Client: My target is 50S ribosomal protein L29 from Aquificaceae: MIDKSELGEEVLREIAGVGGSYGVKIELCLQELERLRRAIAYLRSRILRSRKFPAFSIRLCVRLRKRFYQVRERAREQRRYLIIYREALGLVKHTEVFEIYNIESYDPV

My starting binder is a nanobody: QLQLVESGGGLVQAGGSMRLSCAASRNVDFPFMGWHRQAPGKQRELVAKIITSATNYADSVKGRFTISRDNTKNTVYLQMNSLKVEDTAVYYCAAVLSDDEKFYWGQGTQVTVSS

Predicted structure:
């Protein structure tokens, strides 16, 4: 028979694990945003230095920019879930979440 | 359908100035824009481009031409100063929009520089 205090701690650890899961998902999105930012910056530099208006490179850059915005919105979705989860636990101040996960600072060049 | 409409062309004396406009028919983001020109008997050539906020120019117009944009008006400009007879051409704008991967071309505007 499981001890009531032992079950309570196990439930609390599972709840904390769910919160950590949202954090991991946000971090993965931010890593992808940084990779996309670098690729976009590289293509933009190549397009700018070209003596032509290179159609293939421009189309690829547009595609990567669209993906950037999609991933950023996905990160915002996960941050919303983290906030909902925190409020379900009685946490009402979320300043640290926005400071740690400052998704709005990510912008494609 | 999206249309790019060039305007501002005409006749100008050498040494003069002129500003071309390229307006999009709807409110869209176009991070990639270029001005091209085609002189009689010559192939179309890139004159200037703007990539988000960065600009680049053909050597023949550098220092005389300036590309800029006004996102509130969905318009890109080409300011042409110190015009020369060899700048005589039909000027075309081209753009690639954020929401698709298609190239859009305007119909062109004639610029004639007389000596």
């Amino acid at each position: 028979m499981i001890d009531k205090s032992e079950l309570g701690e196990e439930v609390l650890r599972e709840i904390a694990g769910v919160g950590g899961s949202y954090g991991v998902k946000i971090e993965l999105c931010l890593q992808e945003l940084e990779r996309l930012r670098r690729a976009i910056a590289y293509l933009r530099s190549r397009i700018l230095r070209s003596r032509k208006f290179p159609a293939f490179s421009i189309r690829l850059c547009v595609r990567l920019r669209k993906r950037f915005y999609q991933v950023r919105e996905r990160a915002r979705e996960q941050r919303r879930y983290l906030i909902i989860y925190r409020e379900a636990l009685g946490l009402v101040k979320h300043t640290e979440v926005f400071e740690i996960y400052n998704i709005e600072s990510y912008d494609p060049v | 359908q999206l249309q790019l409409v060039e305007s501002g062309g005409g006749l100008v004396q050498a040494g003069g100035s002129m500003r071309l406009s390229c307006a999009a028919s709807r409110n869209v983001d176009f991070p990639f824009m270029g001005w091209h020109r085609q002189a009689p008997g010559k192939q179309r050539e890139l004159v200037a481009k703007i990539i988000t906020s960065a600009t680049n120019y053909a050597d023949s117009v550098k220092g005389r031409f300036t590309i800029s944009r006004d996102n509130t008006k969905n318009t890109v400009y080409l300011q042409m100063n110190s015009l020369k007879v060899e700048d005589t051409a039909v000027y075309y704008c081209a753009a690639v929009l954020s929401d698709d991967e298609k190239f859009y071309w305007g119909q062109g505007t004639q610029v004639t520089v007389s000596s």

How does it sit on the target?

Consultant: Structures and outcomes alike come from a computational model, with no laboratory measurement behind them. Numbering is sequential along each chain and follows no antibody scheme.

The nanobody covers two target helices and the loop between them. Target Phe53, in that loop, is surrounded by binder His36, Lys49, Ala94 and Phe103. The binder's CDR2 lies against target Arg44, Ile47 and Leu48, while Phe32 of CDR1 rests on target Ile58, Cys61 and Val62. In CDR3, Glu101 forms a salt bridge with target Arg63.

Client: Every mutation is in the binder. What happens with Lys49 to Tyr plus Ile51 to Glu?

Consultant: Both are in CDR2. Lys49 hydrogen-bonds to the backbone of target Ile47, Leu48, Ser50 and Lys52, and Ile51 contacts target Arg44, Ile47 and Leu48. This variant ranks lower than the start. The model cannot place it reliably; losing either the lysine's bonds or the isoleucine's hydrophobic packing could be responsible.

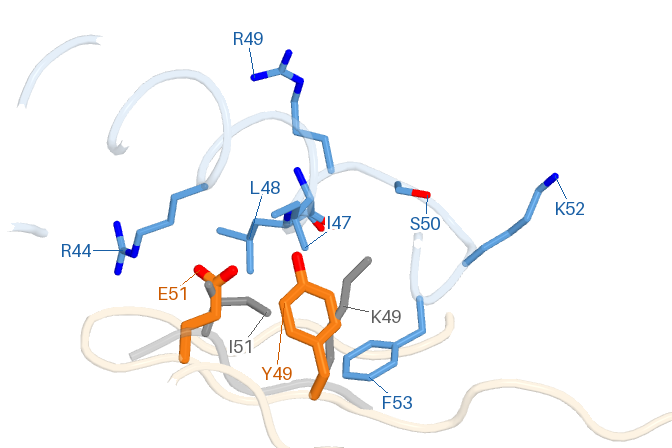
Lys49 to Tyr and Ile51 to Glu, overlaid on the earlier pose near target Arg44, Ile47 and Leu48, with old side chains gray, new ones orange and target residues blue. Throughout, dashed lines are the polar contacts of just the one model drawn; the text follows the consensus of the predictions, so the two can differ.

Client: What about Lys49 to Glu with Ala54 to Pro?

Consultant: Lys49 makes those backbone bonds, and Ala54, also in CDR2, touches target Leu48. Computed binding goes down sharply, and no dependable pose emerges. Glutamate cannot donate hydrogen bonds to backbone carbonyls, and proline may distort the CDR, but their effects cannot be separated.

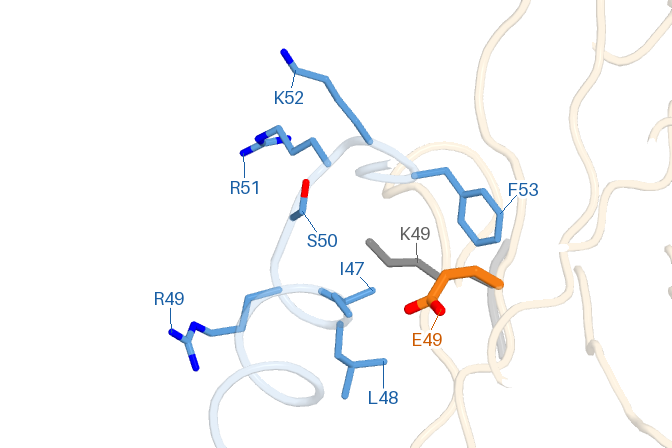
Lys49 to Glu, overlaid on the earlier pose beside target Ile47 through Phe53.

Client: And Ala94 to Tyr?

Consultant: Ala94, at the base of CDR3, touches target Phe53. The mutation is computed to be unfavorable, so the start remains the running best. The pose is uncertain, but tyrosine may be too bulky for this space.

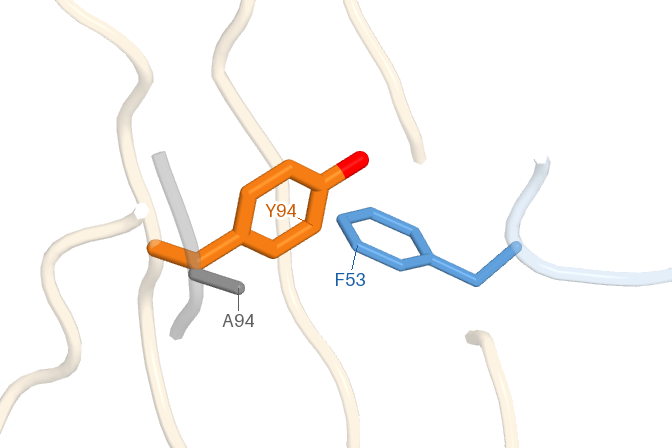
Ala94 to Tyr beside target Phe53.

Client: How does Thr52 to Asp fare?

Consultant: Thr52 in CDR2 hydrogen-bonds to target Arg44 and touches target Val109. The mutation is predicted to strengthen binding and enters the running best. Asp52 keeps the Val109 contact and forms salt bridges with target Arg44 and Arg65, so its negative charge probably suits this basic patch.

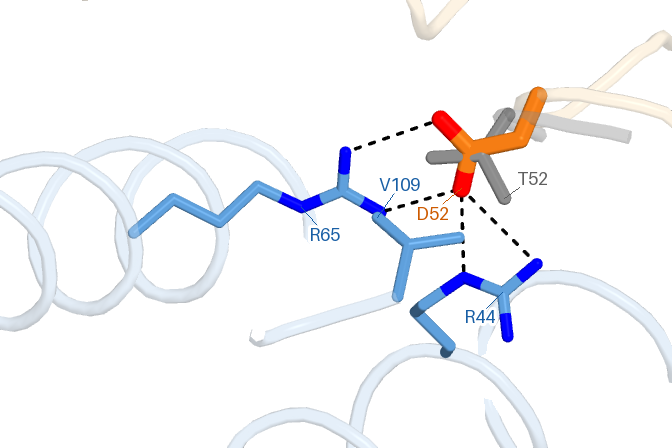
Thr52 to Asp with target Arg44, Arg65 and Val109.

Client: What about Ile51 to Val together with Asn56 to Phe?

Consultant: Ile51 rests against target Ile47 and Leu48, and Asn56, further along CDR2, hydrogen-bonds to that leucine's backbone. The variant ranks higher, and both mutations carry forward. Val51 retains Leu48, while Phe56 gives up the hydrogen bond and spreads over target Leu48, Ser50 and Arg51. Binder Asp59 gains a salt bridge to Arg51, though binder Lys49 loses its bond to Leu48. Broader coverage of the loop may help, but neither mutation can be credited alone.

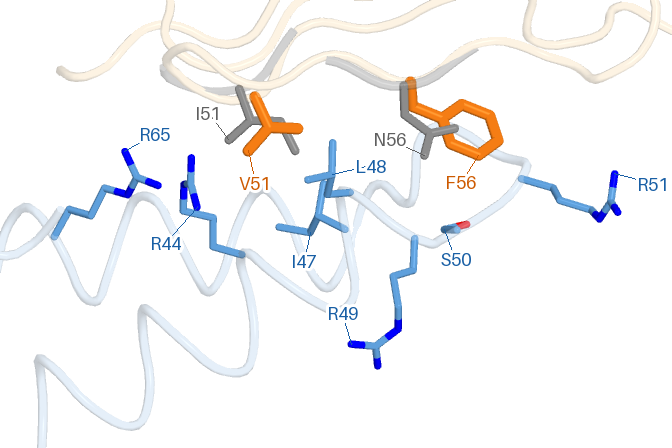
Ile51 to Val and Asn56 to Phe near target Ile47, Leu48, Ser50 and Arg51.

Client: What does Asp52 to Gln do?

Consultant: Asp52 pairs with target Arg44 and Arg65. This variant ranks far lower than the running best. Glutamine still touches Arg44 and hydrogen-bonds to Arg65, but the salt bridges vanish, suggesting that polarity is a poor substitute for charge here.

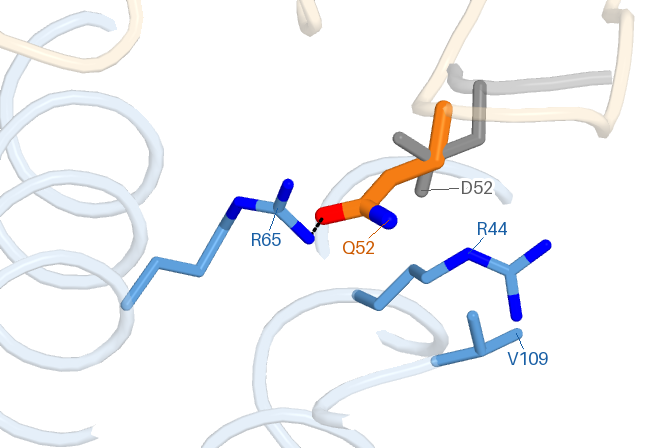
Asp52 to Gln with target Arg44, Arg65 and Val109.

Client: And Asp52 to Glu with Ser98 to Asp?

Consultant: Asp52 bridges those arginines, while Ser98 in CDR3 only grazes target Val62 and Lys66. Computed binding goes down. Yet Glu52 keeps the salt bridges and Asp98 adds one to target Arg65, so charge pairing does not explain it. Binder Phe32 loses target Ile47, and binder Phe103 loses target Ile58 and Arg59, hinting that one or both mutations disturb the packing.

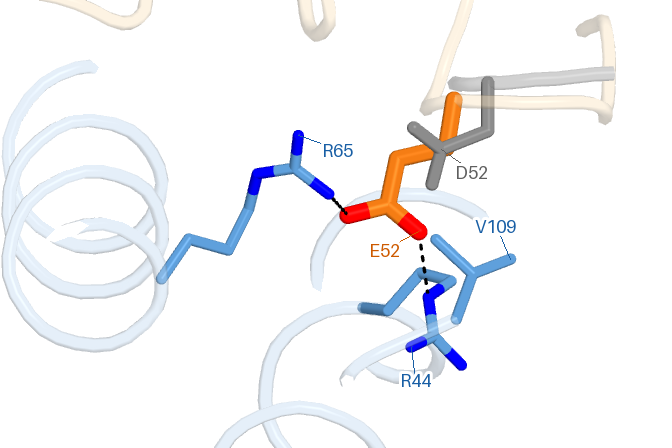
Asp52 to Glu with target Arg44, Arg65 and Val109.

Client: How about Ala94 to Val?

Consultant: Ala94 offers target Phe53 just a methyl group. The mutation is computed to be favorable and joins the running best. Valine touches the same ring without gaining new partners, so it probably fills the space more snugly while avoiding tyrosine's bulk.

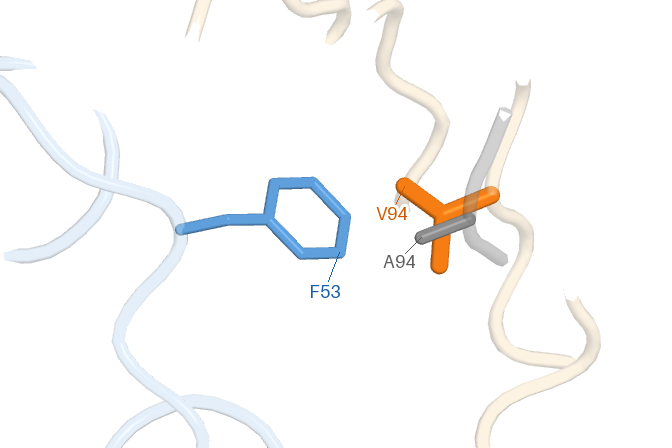
Ala94 to Val beside target Phe53.

Client: What happens with Phe103 to Tyr?

Consultant: Phe103 in CDR3 lies against target Phe53, Ala55, Ile58 and Arg59. Adding the hydroxyl is predicted to weaken binding. Tyrosine hydrogen-bonds to the Ala55 backbone but loses Arg59. The new bond may not repay the cost of fitting a polar group into a largely hydrophobic site.

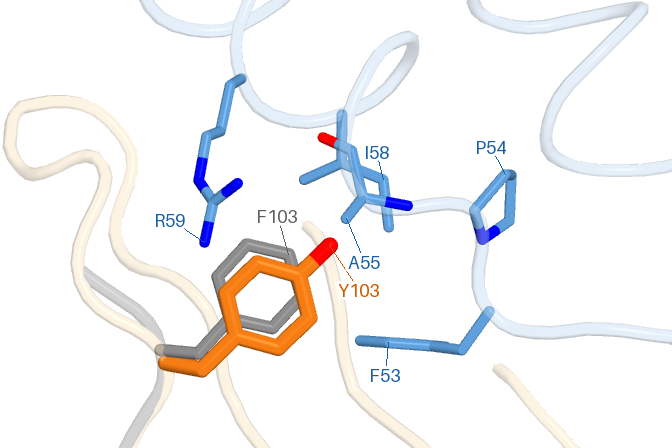
Phe103 to Tyr among target Phe53, Ala55, Ile58 and Arg59.

Client: And Asp52 to Asn with Ser98 to Asn?

Consultant: Asp52 holds target Arg44 and Arg65, and Ser98 brushes target Val62 and Arg65. The pair ranks lower. Asn52 touches Arg44 but makes no salt bridges, while Asn98 hydrogen-bonds to Arg65. Since asparagine is shaped much like aspartate, lost charge is a plausible cause, though it is not isolated here.

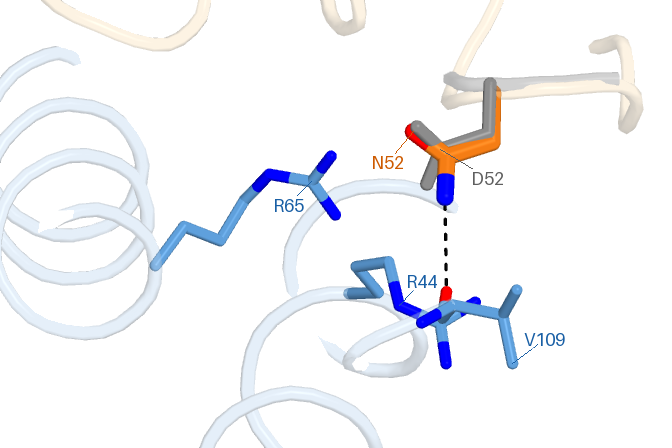
Asp52 to Asn with target Arg44, Arg65 and Val109.

Client: What about Thr55 to Tyr plus Val94 to Trp?

Consultant: Thr55 in CDR2 hardly reaches target Leu48, and Val94 sits against target Phe53. Together the mutations are computed to be unfavorable. Tyr55 stays peripheral and Trp94 still meets Phe53, but binder Lys49 loses that ring and its bond to target Lys52. Crowding by tryptophan would fit the earlier result with Tyr94, although Tyr55 may contribute.

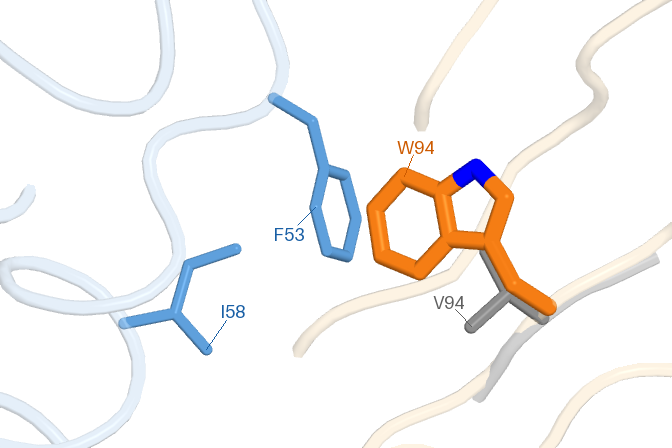
Val94 to Trp near target Phe53 and Ile58.

Client: How does Lys49 to Met fare?

Consultant: Lys49 now bonds to the backbone of target Ile47, Ser50 and Lys52, and leans on target Leu48 and Phe53. The mutation is predicted to weaken binding greatly, and the model finds no trustworthy placement. Methionine is similarly long and flexible but lacks the charged amino group, which suggests that this group anchors the target loop.

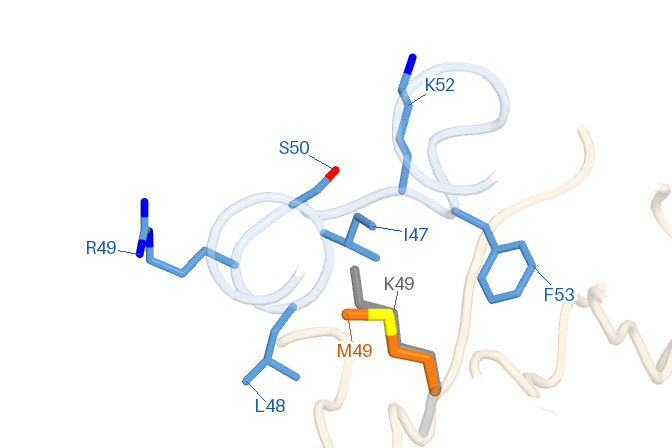
Lys49 to Met, overlaid on the earlier pose near target Ile47, Leu48, Ser50, Lys52 and Phe53.

Client: And Ser98 to Asp with Phe103 to Leu?

Consultant: Ser98 skims target Val62 and Arg65, while Phe103 spans target Phe53, Ala55, Ile58 and Arg59. Computed binding goes down. Asp98 makes little contact, and Leu103 reaches only Phe53 and Ala55. Leucine probably covers this patch less well, though the aspartate could share the blame.

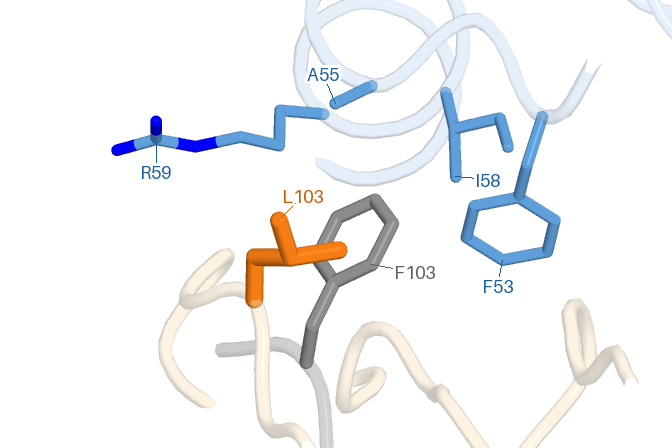
Phe103 to Leu among target Phe53, Ala55, Ile58 and Arg59.

Client: What about Asp52 to Gly with Phe56 to Leu?

Consultant: Asp52 pairs with target Arg44 and Arg65, and Phe56 covers target Leu48, Ser50 and Arg51. This variant is computed to be strongly unfavorable. Gly52 scarcely meets Arg44, and Leu56 lies on target Leu48 and Arg49. The missing salt bridges are a likely cause, with glycine's flexibility or the lost ring possibly adding to it.

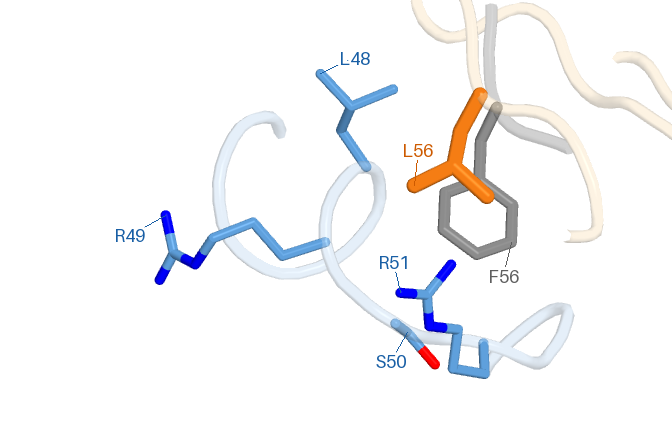
Phe56 to Leu beside target Leu48, Arg49, Ser50 and Arg51.

Client: What does Asp99 to Lys do?

Consultant: Asp99 in CDR3 has only glancing contact with target Val62 and Lys66. The ranking is essentially unchanged, and the running best keeps aspartate. Lys99 just brushes Lys66, so the position seems too peripheral for a charge reversal to matter.

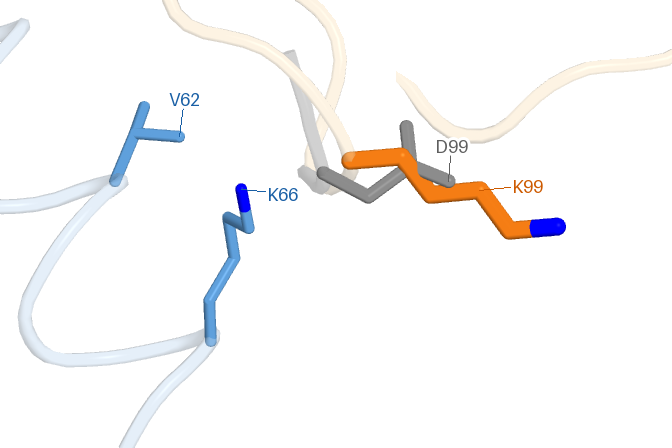
Asp99 to Lys near target Val62 and Lys66.

Client: And Met33 to Val with Phe56 to Asn?

Consultant: Met33 in CDR1 grazes target Phe53, and Phe56 lies across target Leu48, Ser50 and Arg51. Computed binding goes up, making this the running best. Asn56 restores the hydrogen bond to the Leu48 backbone, binder Val51 gains target Ile47, and Val33 remains marginal. Val33 might act indirectly by shaping the binder, but the contacts do not settle it. Position 56 has now changed in both directions in favorable pairs, so neither residue is shown to be superior.

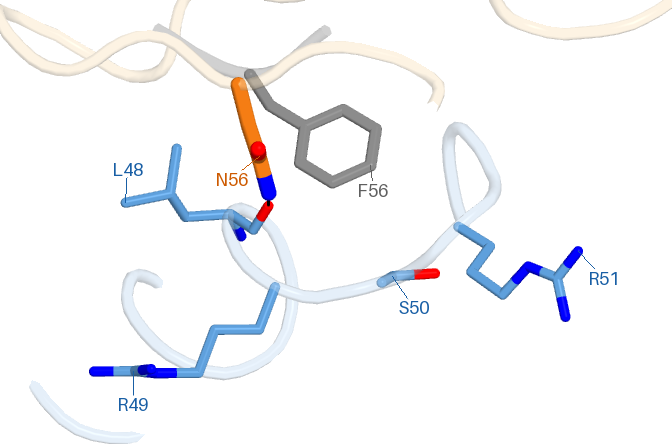
Phe56 to Asn beside target Leu48, Arg49, Ser50 and Arg51.

Client: How about Phe32 to Tyr plus Asn56 to Asp?

Consultant: Phe32 contacts target Ile47, Ile58, Cys61, Val62 and Arg65, and Asn56 bonds to target Leu48. The variant ranks lower. Tyr32 hydrogen-bonds to Arg65 and trades Ile47 for target Phe53. Asp56 loses the Leu48 bond, as expected of a side chain that cannot donate one, and binder Lys49 loses its bond to target Lys52. Either mutation could be responsible.

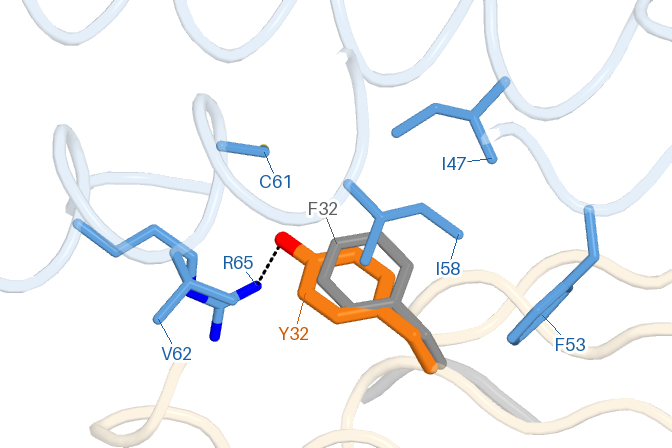
Phe32 to Tyr among target Ile47, Phe53, Ile58, Cys61, Val62 and Arg65.

Client: What happens with Asp52 to Val and Asn56 to Ile?

Consultant: Asp52 engages target Arg44 and Arg65, and Asn56 the backbone of target Leu48. The pair is predicted to weaken binding. Val52 makes only faint contacts, and Ile56 touches Leu48 without a hydrogen bond. Binder Lys49 also lets go of Leu48. The hydrophobic replacements apparently cannot make up for the lost polar interactions.

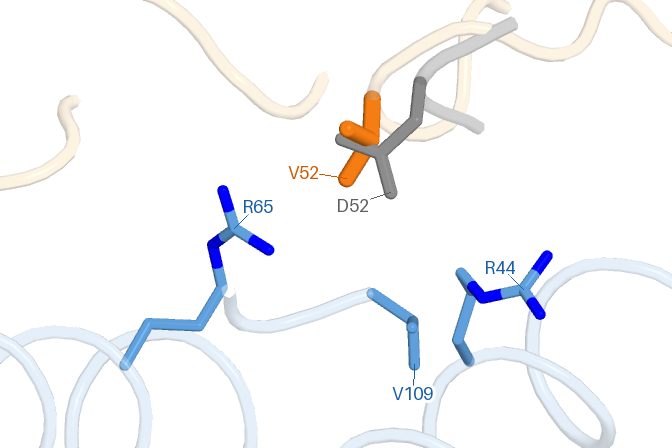
Asp52 to Val with target Arg44, Arg65 and Val109.

Client: And Asp99 to Thr?

Consultant: Asp99 sits at the fringe of target Val62 and Lys66. Computed binding stays about level, so the mutation is not kept. Thr99 rests against target Lys66 and Tyr69, but extra contact at this edge seems to add little.

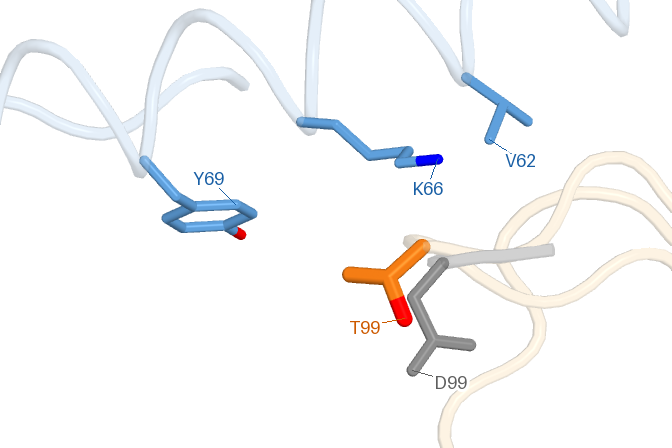
Asp99 to Thr near target Val62, Lys66 and Tyr69.

Client: Which design ranks highest overall?

Consultant: The one carrying Met33 to Val, Ile51 to Val, Thr52 to Asp and Ala94 to Val, with Asn56 as in the start. It ranks far higher than the starting design, and its interface is predicted with confidence.

Its sequence is: QLQLVESGGGLVQAGGSMRLSCAASRNVDFPFVGWHRQAPGKQRELVAKIVDSATNYADSVKGRFTISRDNTKNTVYLQMNSLKVEDTAVYYCVAVLSDDEKFYWGQGTQVTVSS

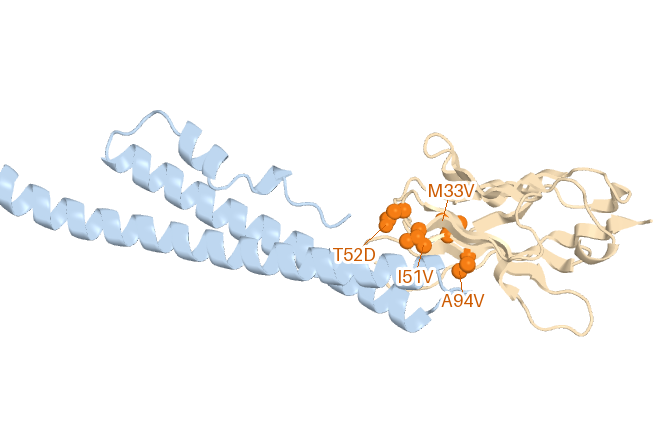
The whole final complex, with the target pale blue, the binder pale orange and side chains that differ from the start as orange spheres.

Client: What does this target want from a binder?

Consultant: The predictions favor polar anchors beside closely fitted hydrophobic packing. Binder position 49 wants lysine, whose amino group bonds to the target backbone where helix turns into loop. Position 52 wants aspartate, a short acid pairing with target Arg44 and Arg65.

Against target Phe53, the predictions favor a compact valine at binder position 94 and phenylalanine at 103. The top design also keeps Phe32 on the hydrophobic helix surface, Val51 and Asn56 against target Leu48, and Glu101 paired with target Arg63, though no variant isolates their contributions. Binder position 99 tolerates both replacements tried.

The results argue against replacing binder Lys49, neutralizing Asp52, putting large aromatics at 94 or adding a hydroxyl at 103. An extra hydrogen bond or salt bridge does not ensure stronger predicted binding, especially when existing packing is lost along with it.